The target is guanyl-specific ribonuclease Sa, a bacterial enzyme.

Target sequence: MKLITKGFSLLLSSLTLIGLSPLAEGKATFQPITEETGTTITAQRQMSTLPINQLPREAQITINLIYKGGPFPYRQDGTIFRNREKRLPPAPVGYYREYTVPTPGSPNRGARRLVTGQGNEIYYTGDHYRSFVRVQ

Starting nanobody, numbered sequentially along the chain: EVQLQASGGGLVQPGGSLRLSCAASGITILFAKMSWYRQAPGKQREVVATIAIANRIKYQDSVEGRFTISRDMAKNTVYLQMNSLKPEDTAVYFCNAQKRREGIEEYWGQGTQVTVSS

Modelled complex:
Amino acid sequence: MKLITKGFSLLLSSLTLIGLSPLAEGKATFQPITEETGTTITAQRQMSTLPINQLPREAQITINLIYKGGPFPYRQDGTIFRNREKRLPPAPVGYYREYTVPTPGSPNRGARRLVTGQGNEIYYTGDHYRSFVRVQ
Amino acid sequence: EVQLQASGGGLVQPGGSLRLSCAASGITILFAKMSWYRQAPGKQREVVATIAIANRIKYQDSVEGRFTISRDMAKNTVYLQMNSLKPEDTAVYFCNAQKRREGIEEYWGQGTQVTVSS
């Protein structure tokens, strides 16, 4: 019988509910555990998602250009995104590339970007890489 | 349920051409790396061509210059145009989709037979 010191965490469901520990304390409901710690960590590690049709129109247009392979309106488009602040899942340098999402009325490239991964993932940021959603 | 329906195979003489189609349902090809594989009798299945985001395409050396992979987003379909076919291209051809989210999800279609013989 193993002690589950990790993941007791309980945290979940019923939890009230699932783990177990010290023997004499009756049923600790530590709950399915699990994976959690757990729960909060898991939720914080999962990135929010948005469907394509809920992105700004300019992002939808840019996704179509990415799918076609260009041509792109900015010379920075298609360049390596290094993920230095590690807001996207870890990957080798060169795995992510970035593309500008034009901001109407802006005198510059603005803060909106799409980032693609070699596994065909697409991420959107409206705040210059400070936060991302995964596009679905 | 994800389904990949490959079609367009057949019997053709050396030097001929065929166009394979892979119609996808239950998955949007925009978010998937799409590939064609083939398996000749007695051999292992091998990748022939791959098309990924930003139109990144790779070919097996033996087909480069003769085969062209393409896709049509409106039809959610991937194609393999096979020109200058040779007897060694004889195989069952399979469509494959890989989608990465929190892990890799992989899907296979049924095969379509391509036979090149004089």
């Amino acid at each position: 019988m193993k002690l589950i010191t990790k993941g007791f965490s309980l945290l979940l469901s019923s939890l009230t509910l699932i783990g177990l520990s010290p023997l004499a304390e009756g049923k600790a409901t530590f709950q399915p555990i699990t994976e959690e710690t757990g729960t909060t960590i898991t939720a914080q590690r999962q990135m929010s998602t948005l469907p394509i049709n809920q992105l700004p129109r300019e992002a939808q247009i840019t996704i179509n250009l990415i799918y076609k392979g260009g041509p792109f309106p900015y010379r920075q488009d298609g360049t390596i995104f290094r993920n230095r602040e590690k807001r996207l899942p870890p990957a080798p340098v060169g795995y992510y590339r970035e593309y500008t999402v034009p901001t109407p009325g802006s005198p510059n490239r603005g803060a909106r970007r799409l980032v693609t991964g070699q596994g065909n993932e697409i991420y959107y940021t409206g705040d210059h890489y400070r936060s991302f959603v995964r596009v679905q | 349920e994800v389904q990949l329906q490959a079609s367009g195979g057949g019997l053709v003489q050396p030097g001929g051409s065929l166009r394979l189609s892979c119609a996808a349902s239950g998955i949007t090809i925009l978010f998937a790396k799409m590939s064609w594989y083939r398996q000749a009798p007695g051999k292992q299945r091998e990748v022939v061509a791959t098309i990924a985001i930003a139109n990144r395409i790779k070919y097996q050396d033996s087909v480069e210059g003769r085969f062209t992979i393409s896709r049509d987003m409106a039809k959610n379909t991937v194609y393999l145009q096979m020109n200058s076919l040779k007897p060694e291209d004889t195989a069952v051809y399979f469509c494959n989709a890989q989608k990465r989210r929190e892990g890799i999800e992989e899907y296979w279609g049924q095969g379509t037979q391509v036979t090149v013989s004089s």

All structures and binding outcomes here are computational predictions, and none has been measured.

## Variant 1: R100V

Arg100, in the binder's CDR3 loop, rests against the target's Gly119 and Glu121. With valine there, computed binding goes up. Val100 keeps both contacts and adds a backbone hydrogen bond to target Arg134, while binder Leu30 reaches target Ile122 as the pose shifts. A compact side chain may fit here more easily than long, flexible arginine. This variant becomes the working design, the baseline for further mutations.

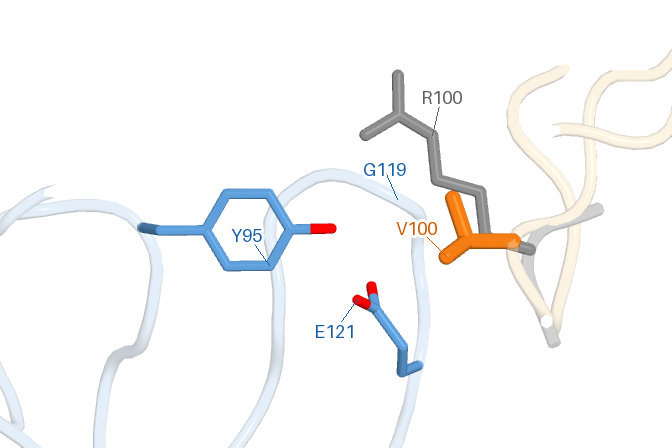
R100V near target Tyr95, Gly119 and Glu121, with the old side chain gray, the new one orange and target residues blue. These views use one predicted model apiece and draw its polar contacts as dashes; some don't hold up in repeat predictions, and the text doesn't count them.

## Variant 2: Y107E

Tyr107 of CDR3 makes no steady contact with the target. Swapping it for glutamate brings a predicted loss. Glu107 makes no steady contact either, so the interface offers no direct explanation, though tyrosine may help support the loop. Tyr107 stays.

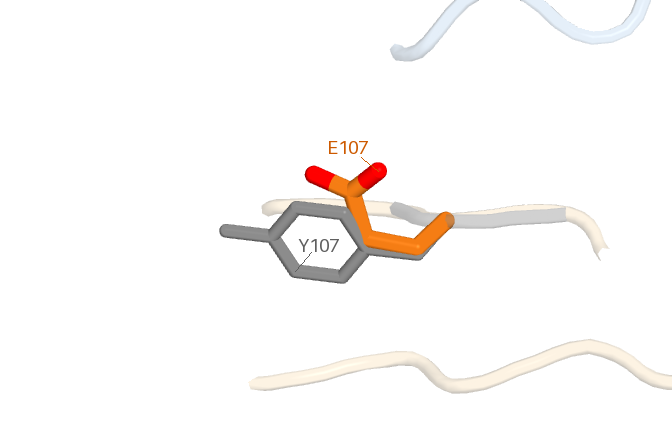
Y107E, with the old binder overlaid on the new pose and no target residue close enough to draw.

## Variant 3: A32H + R101K

Ala32 in CDR1 has a backbone hydrogen bond to target Asn120, and Arg101 in CDR3 grazes target Arg134 and Gln136. Predicted binding is much weaker with this pair, which is discarded. Both new residues keep those contacts, but binder Leu30 loses target Ile122. The bulkier histidine may nudge CDR1 out of place, although neither mutation is tested alone.

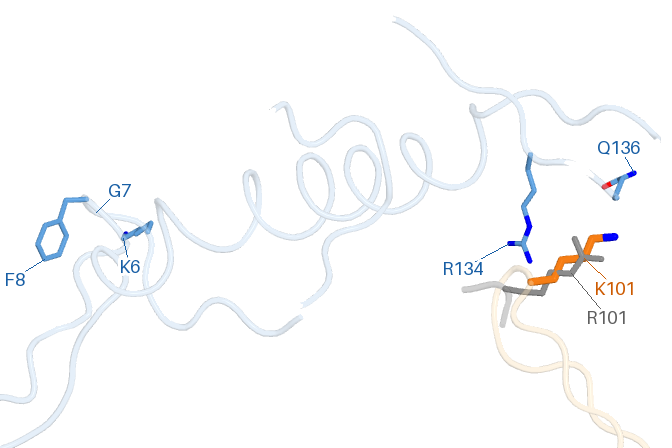
R101K with target Arg134, Gln136, Lys6, Gly7 and Phe8.

## Variant 4: L30Y + R101S

Leu30 in CDR1 sits against target Ile63, Tyr67 and Ile122, with a backbone hydrogen bond to Asn120. Its mutation comes with a serine at the lightly engaged position 101. The result is a large predicted loss, and the working design stands.

Tyr30 gains target Ile52 and a backbone hydrogen bond to Tyr67 but gives up Ile122 and Asn120. Ser101 only brushes Arg134, and the binder's framework Arg71 loses its hydrogen bond to the Tyr67 backbone. The larger ring may force an awkward rearrangement.

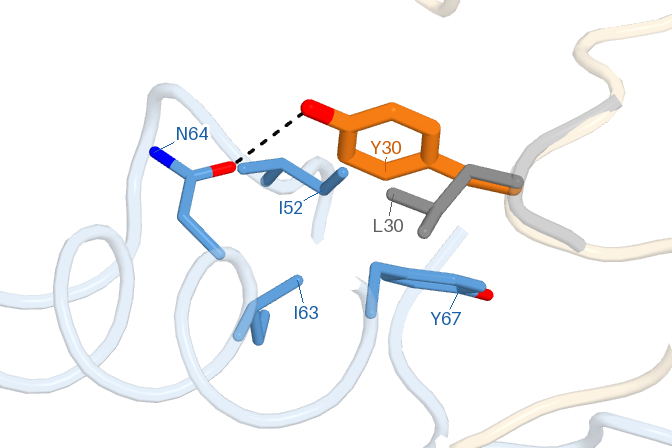
L30Y among target Ile52, Ile63, Asn64 and Tyr67, with the old binder overlaid on the new pose.

## Variant 5: F31L

Phe31 in CDR1 spans the target's Ile52, Ile122, Val135 and Gln136. The leucine version is expected to be a weaker binder. Leu31 holds Ile122 and Gln136 but loses Ile52 and Val135, suggesting that this mostly hydrophobic patch needs the ring's breadth. Phenylalanine is retained.

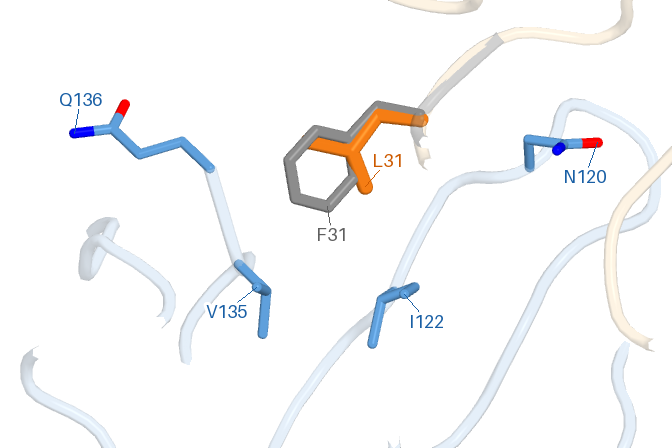
F31L beside target Asn120, Ile122, Val135 and Gln136, with the old binder overlaid on the new pose.

## Variant 6: I29V + V100M

Ile29 in CDR1 just reaches target Asn120, while Val100 contacts Gly119 and Glu121 and has its backbone bond to Arg134. Computed binding drops sharply, and the pair is rejected. No reliable pose emerges. Methionine may be too long for position 100, but trimming Ile29 could also unsettle CDR1.

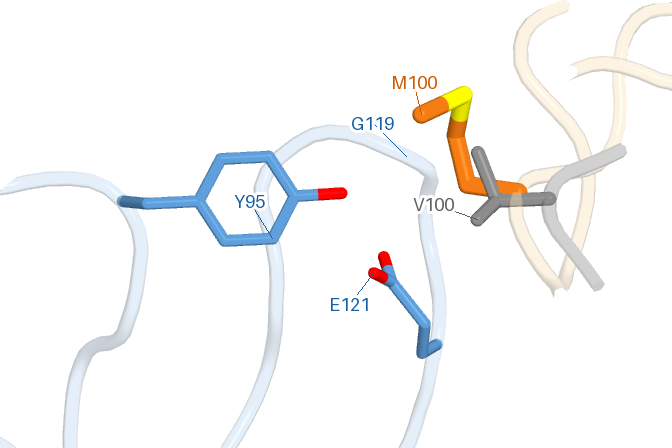
V100M overlaid on the earlier design's pose, near target Tyr95, Gly119 and Glu121.

## Variant 7: L30H + F31T

Together, binder Leu30 and Phe31 cover target Ile52, Ile63, Tyr67, Ile122, Val135 and Gln136. Replacing both is predicted to be very harmful, so both remain. The complex cannot be modelled with confidence, plausibly because two more polar side chains are a poor match for this greasy surface.

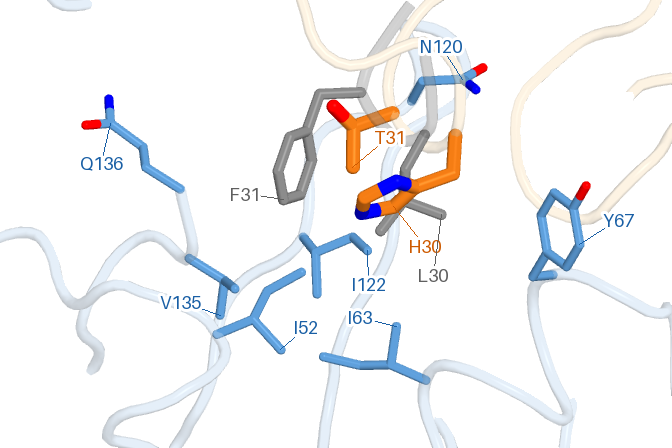
L30H + F31T overlaid on the earlier design's pose, with target Ile52, Ile63, Tyr67, Asn120, Ile122, Val135 and Gln136.

## Variant 8: Q98Y + R101S

In CDR3, Gln98 skims target Gly119, and Arg101 skims Arg134 and Gln136. This combination yields a predicted gain and becomes the working design.

Tyr98 lies against Gly119, whose lack of a side chain leaves room for a ring. Ser101 still brushes Arg134 but removes a positive charge beside it. Either could help. Binder Val100 trades its bond to Arg134 for a backbone-to-backbone one with Gly119, and Leu30 lets go of Ile122. Since R101S is tolerated here, L30Y looks the likelier problem in variant 4.

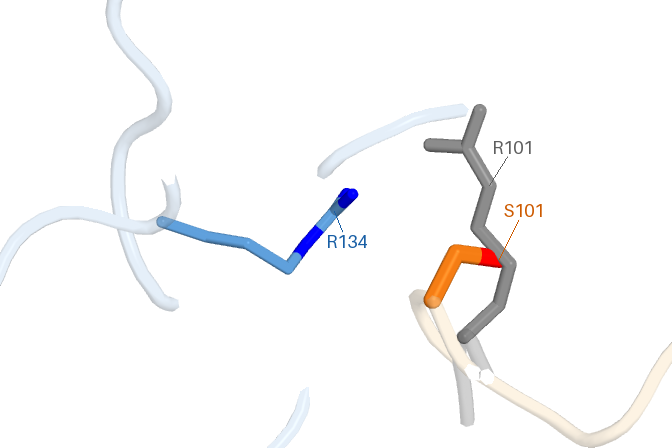
R101S next to target Arg134, with the old binder overlaid on the new pose.

## Variant 9: T28S

Thr28 in CDR1 has no lasting target contact. Serine leaves predicted binding about the same. It too stays clear of the target, so the missing methyl group probably matters little. The mutation is not adopted.

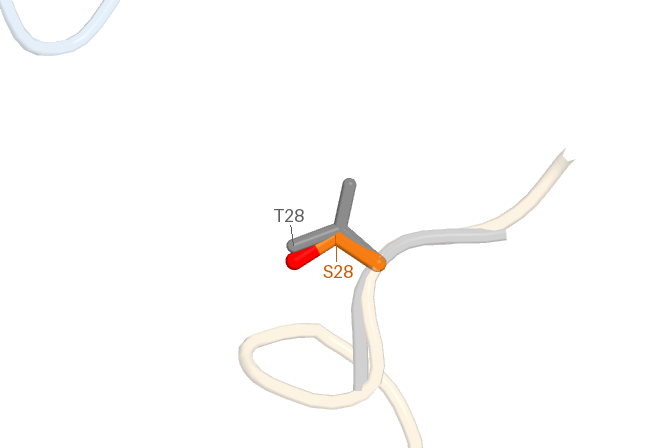
T28S, with no target residue near enough to show.

## Variant 10: T28N + I53L

Thr28 changes again, alongside Ile53 in CDR2, which nestles among target Ile66, Thr116, Asn120 and Ile122 and has a backbone hydrogen bond to Asn120. Predicted binding is stronger, and both mutations join the working design.

Leu53 keeps the same partners, Asn28 has no steady ones, and binder Val100 loses its backbone bond to Gly119. Leucine's different branching may fit the pocket better, but the contacts don't settle which mutation helps.

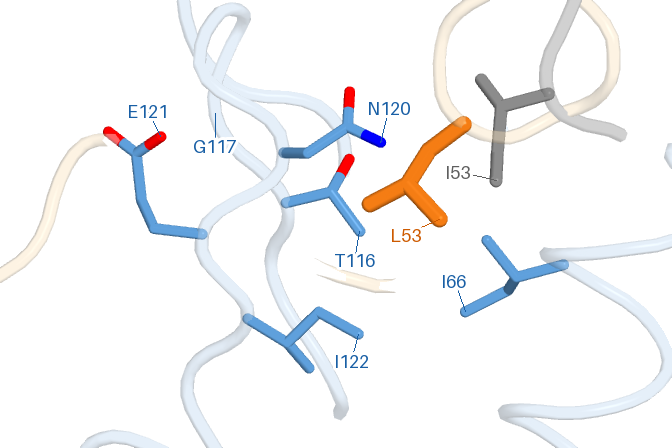
I53L surrounded by target Ile66, Thr116, Gly117, Asn120, Glu121 and Ile122.

## Variant 11: R56S + E102I

Arg56 in CDR2 leans on target Arg97 despite their like charges, and Glu102 in CDR3 lightly touches Arg45 and Arg134. Computed binding goes down, and the pair is dropped.

Ser56 has no steady contact, while binder Ile102 and Ile104 form backbone hydrogen bonds to target Gln44 and Gln31, respectively. Losing Arg56's packing, or a negative charge near two arginines, may outweigh the new bonds and any relief from repulsion.

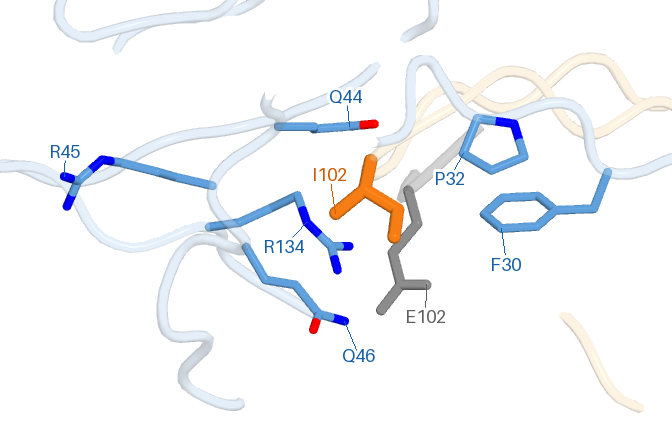
E102I with target Phe30, Pro32, Gln44, Arg45, Gln46 and Arg134.

## Variant 12: N55Y + I104L

Asn55 in CDR2 skirts the target from Ile66 to Gly69, and Ile104 in CDR3 has no steady partner. The variant is expected to be a far weaker binder and is set aside. Tyr55 presses on target Lys68, and Leu104 finds Thr37 and Ile41. These contacts don't explain the loss, though tyrosine might disturb the CDR2 turn.

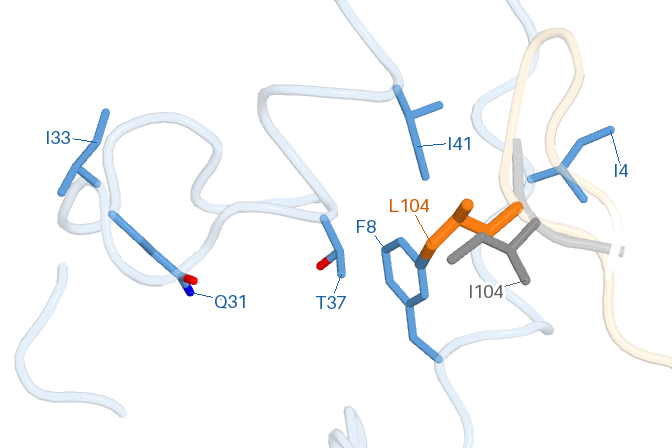
I104L among target Ile4, Phe8, Gln31, Ile33, Thr37 and Ile41.

## Variant 13: E102R + E105I

Of these CDR3 glutamates, Glu102 grazes target Arg45 and Arg134, and Glu105 has no regular contact. Computed binding is essentially unchanged, so the working design stays. Arg102 brushes target Gln46, Ile105 remains unengaged, and binder Val100 regains its bond to Arg134. Tolerance of this reversal argues against Glu102's charge being essential, making R56S the likelier cost in variant 11.

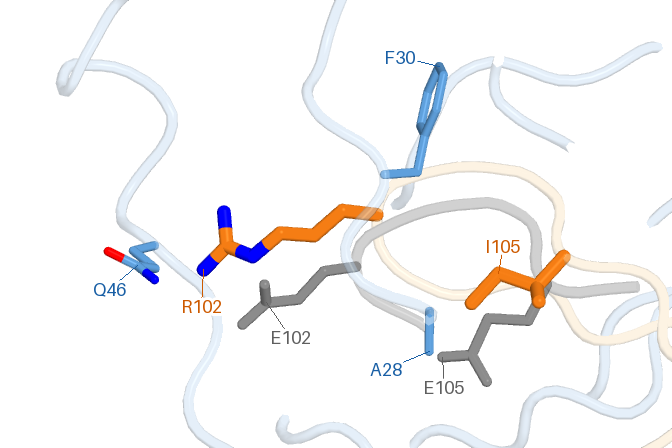
E102R + E105I near target Ala28, Phe30 and Gln46, with the old binder overlaid on the new pose.

## Variant 14: K99L + G103D

In CDR3, Lys99 makes glancing contact with target Gly119, and Gly103 makes no steady contact. The pair is predicted to be harmful and is not kept. Leu99 and Asp103 leave that pattern unchanged, so the cause is unclear. The loop may need glycine's flexibility.

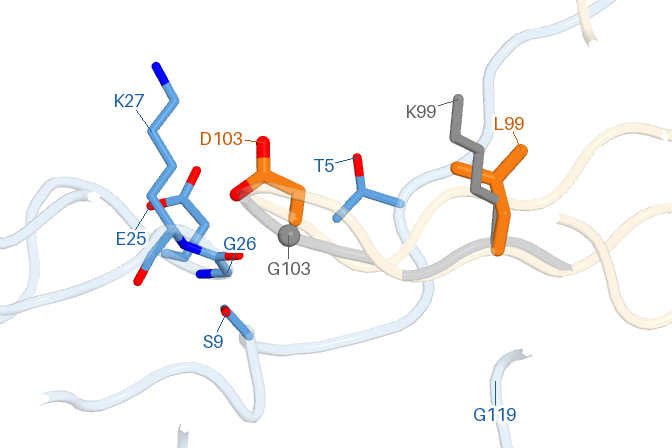
K99L + G103D with target Thr5, Ser9, Glu25, Gly26, Lys27 and Gly119, with the old binder overlaid on the new pose.

## Variant 15: L53T + E105W

Binder Leu53 occupies the pocket of target Ile66, Thr116, Asn120 and Ile122, whereas Glu105 is unengaged. A large predicted loss follows, and neither mutation is kept. No dependable pose is found. Small, polar threonine probably underfills the pocket, although the bulky tryptophan may contribute.

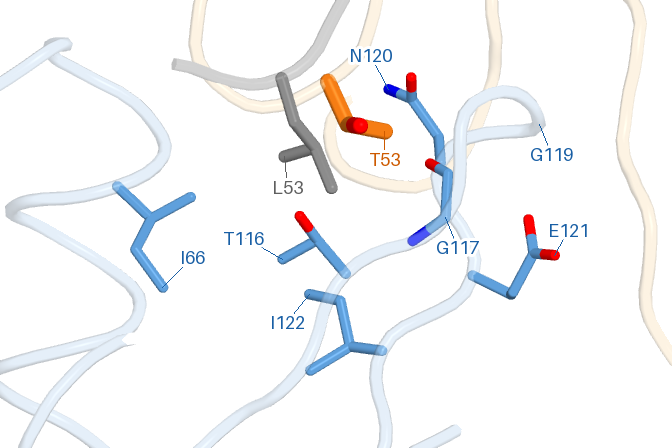
L53T overlaid on the earlier design's pose, with target Ile66, Thr116, Gly117, Gly119, Asn120, Glu121 and Ile122.

## Variant 16: V100S + G103R

Binder Val100 lies against target Gly119 and Glu121, and Gly103 has no steady partner. Predicted binding is weaker, leaving the working design unchanged.

Ser100 hydrogen-bonds to Glu121 but loses Gly119, and Arg103 stays unengaged. Binder Glu102 gains a salt bridge to Arg134, and Leu30 recovers Ile122. These additions apparently cannot make up for losing valine's packing, glycine's flexibility or both.

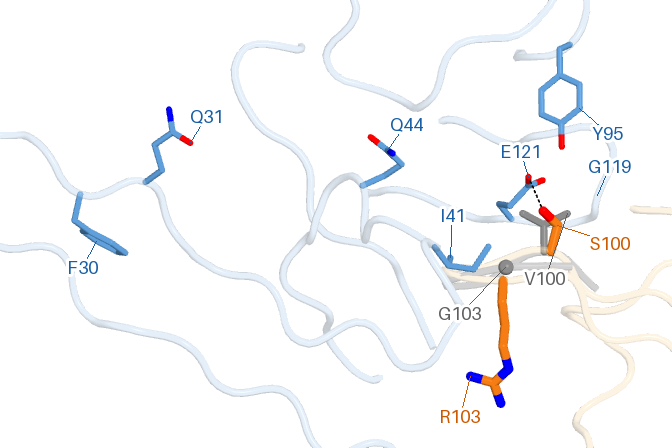
V100S + G103R with target Phe30, Gln31, Ile41, Gln44, Tyr95, Gly119 and Glu121.

## The final design

Variant 10 is the best overall. It carries T28N + I53L + Q98Y + R100V + R101S, has a confidently modelled interface and is expected to be a much stronger binder than the starting nanobody.

Final sequence: EVQLQASGGGLVQPGGSLRLSCAASGINILFAKMSWYRQAPGKQREVVATIALANRIKYQDSVEGRFTISRDMAKNTVYLQMNSLKPEDTAVYFCNAYKVSEGIEEYWGQGTQVTVSS

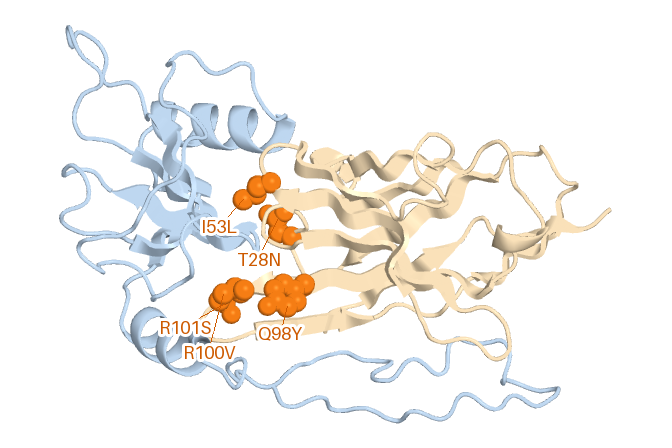
The final complex, with the target pale blue, the binder pale orange and side chains that differ from the start as orange spheres.

The predictions favor well-fitted hydrophobic side chains on the binder: leucine at 30 against target Tyr67, phenylalanine at 31 across Ile52, Ile122 and Val135, and leucine at 53 between Ile66 and Ile122. In CDR3 they favor compact valine at 100 and, on less direct evidence, tyrosine at 98, both against target Gly119.

Backbone hydrogen bonds tie binder positions 30, 32 and 53 to target Asn120, and Ala54 to Ile66. The binder's framework Arg71 and Met73 hold target Tyr67, while its Arg56 rests on Arg97.

The clearest thing to avoid is a smaller side chain at 31. Paired mutations also caution against polar residues at 30, 31, 53 or 100, added bulk at 30, 32, 55 or 100, and replacing Gly103. Tyr107 is worth keeping despite its lack of contacts, and extra hydrogen bonds or salt bridges alone do not ensure a predicted gain.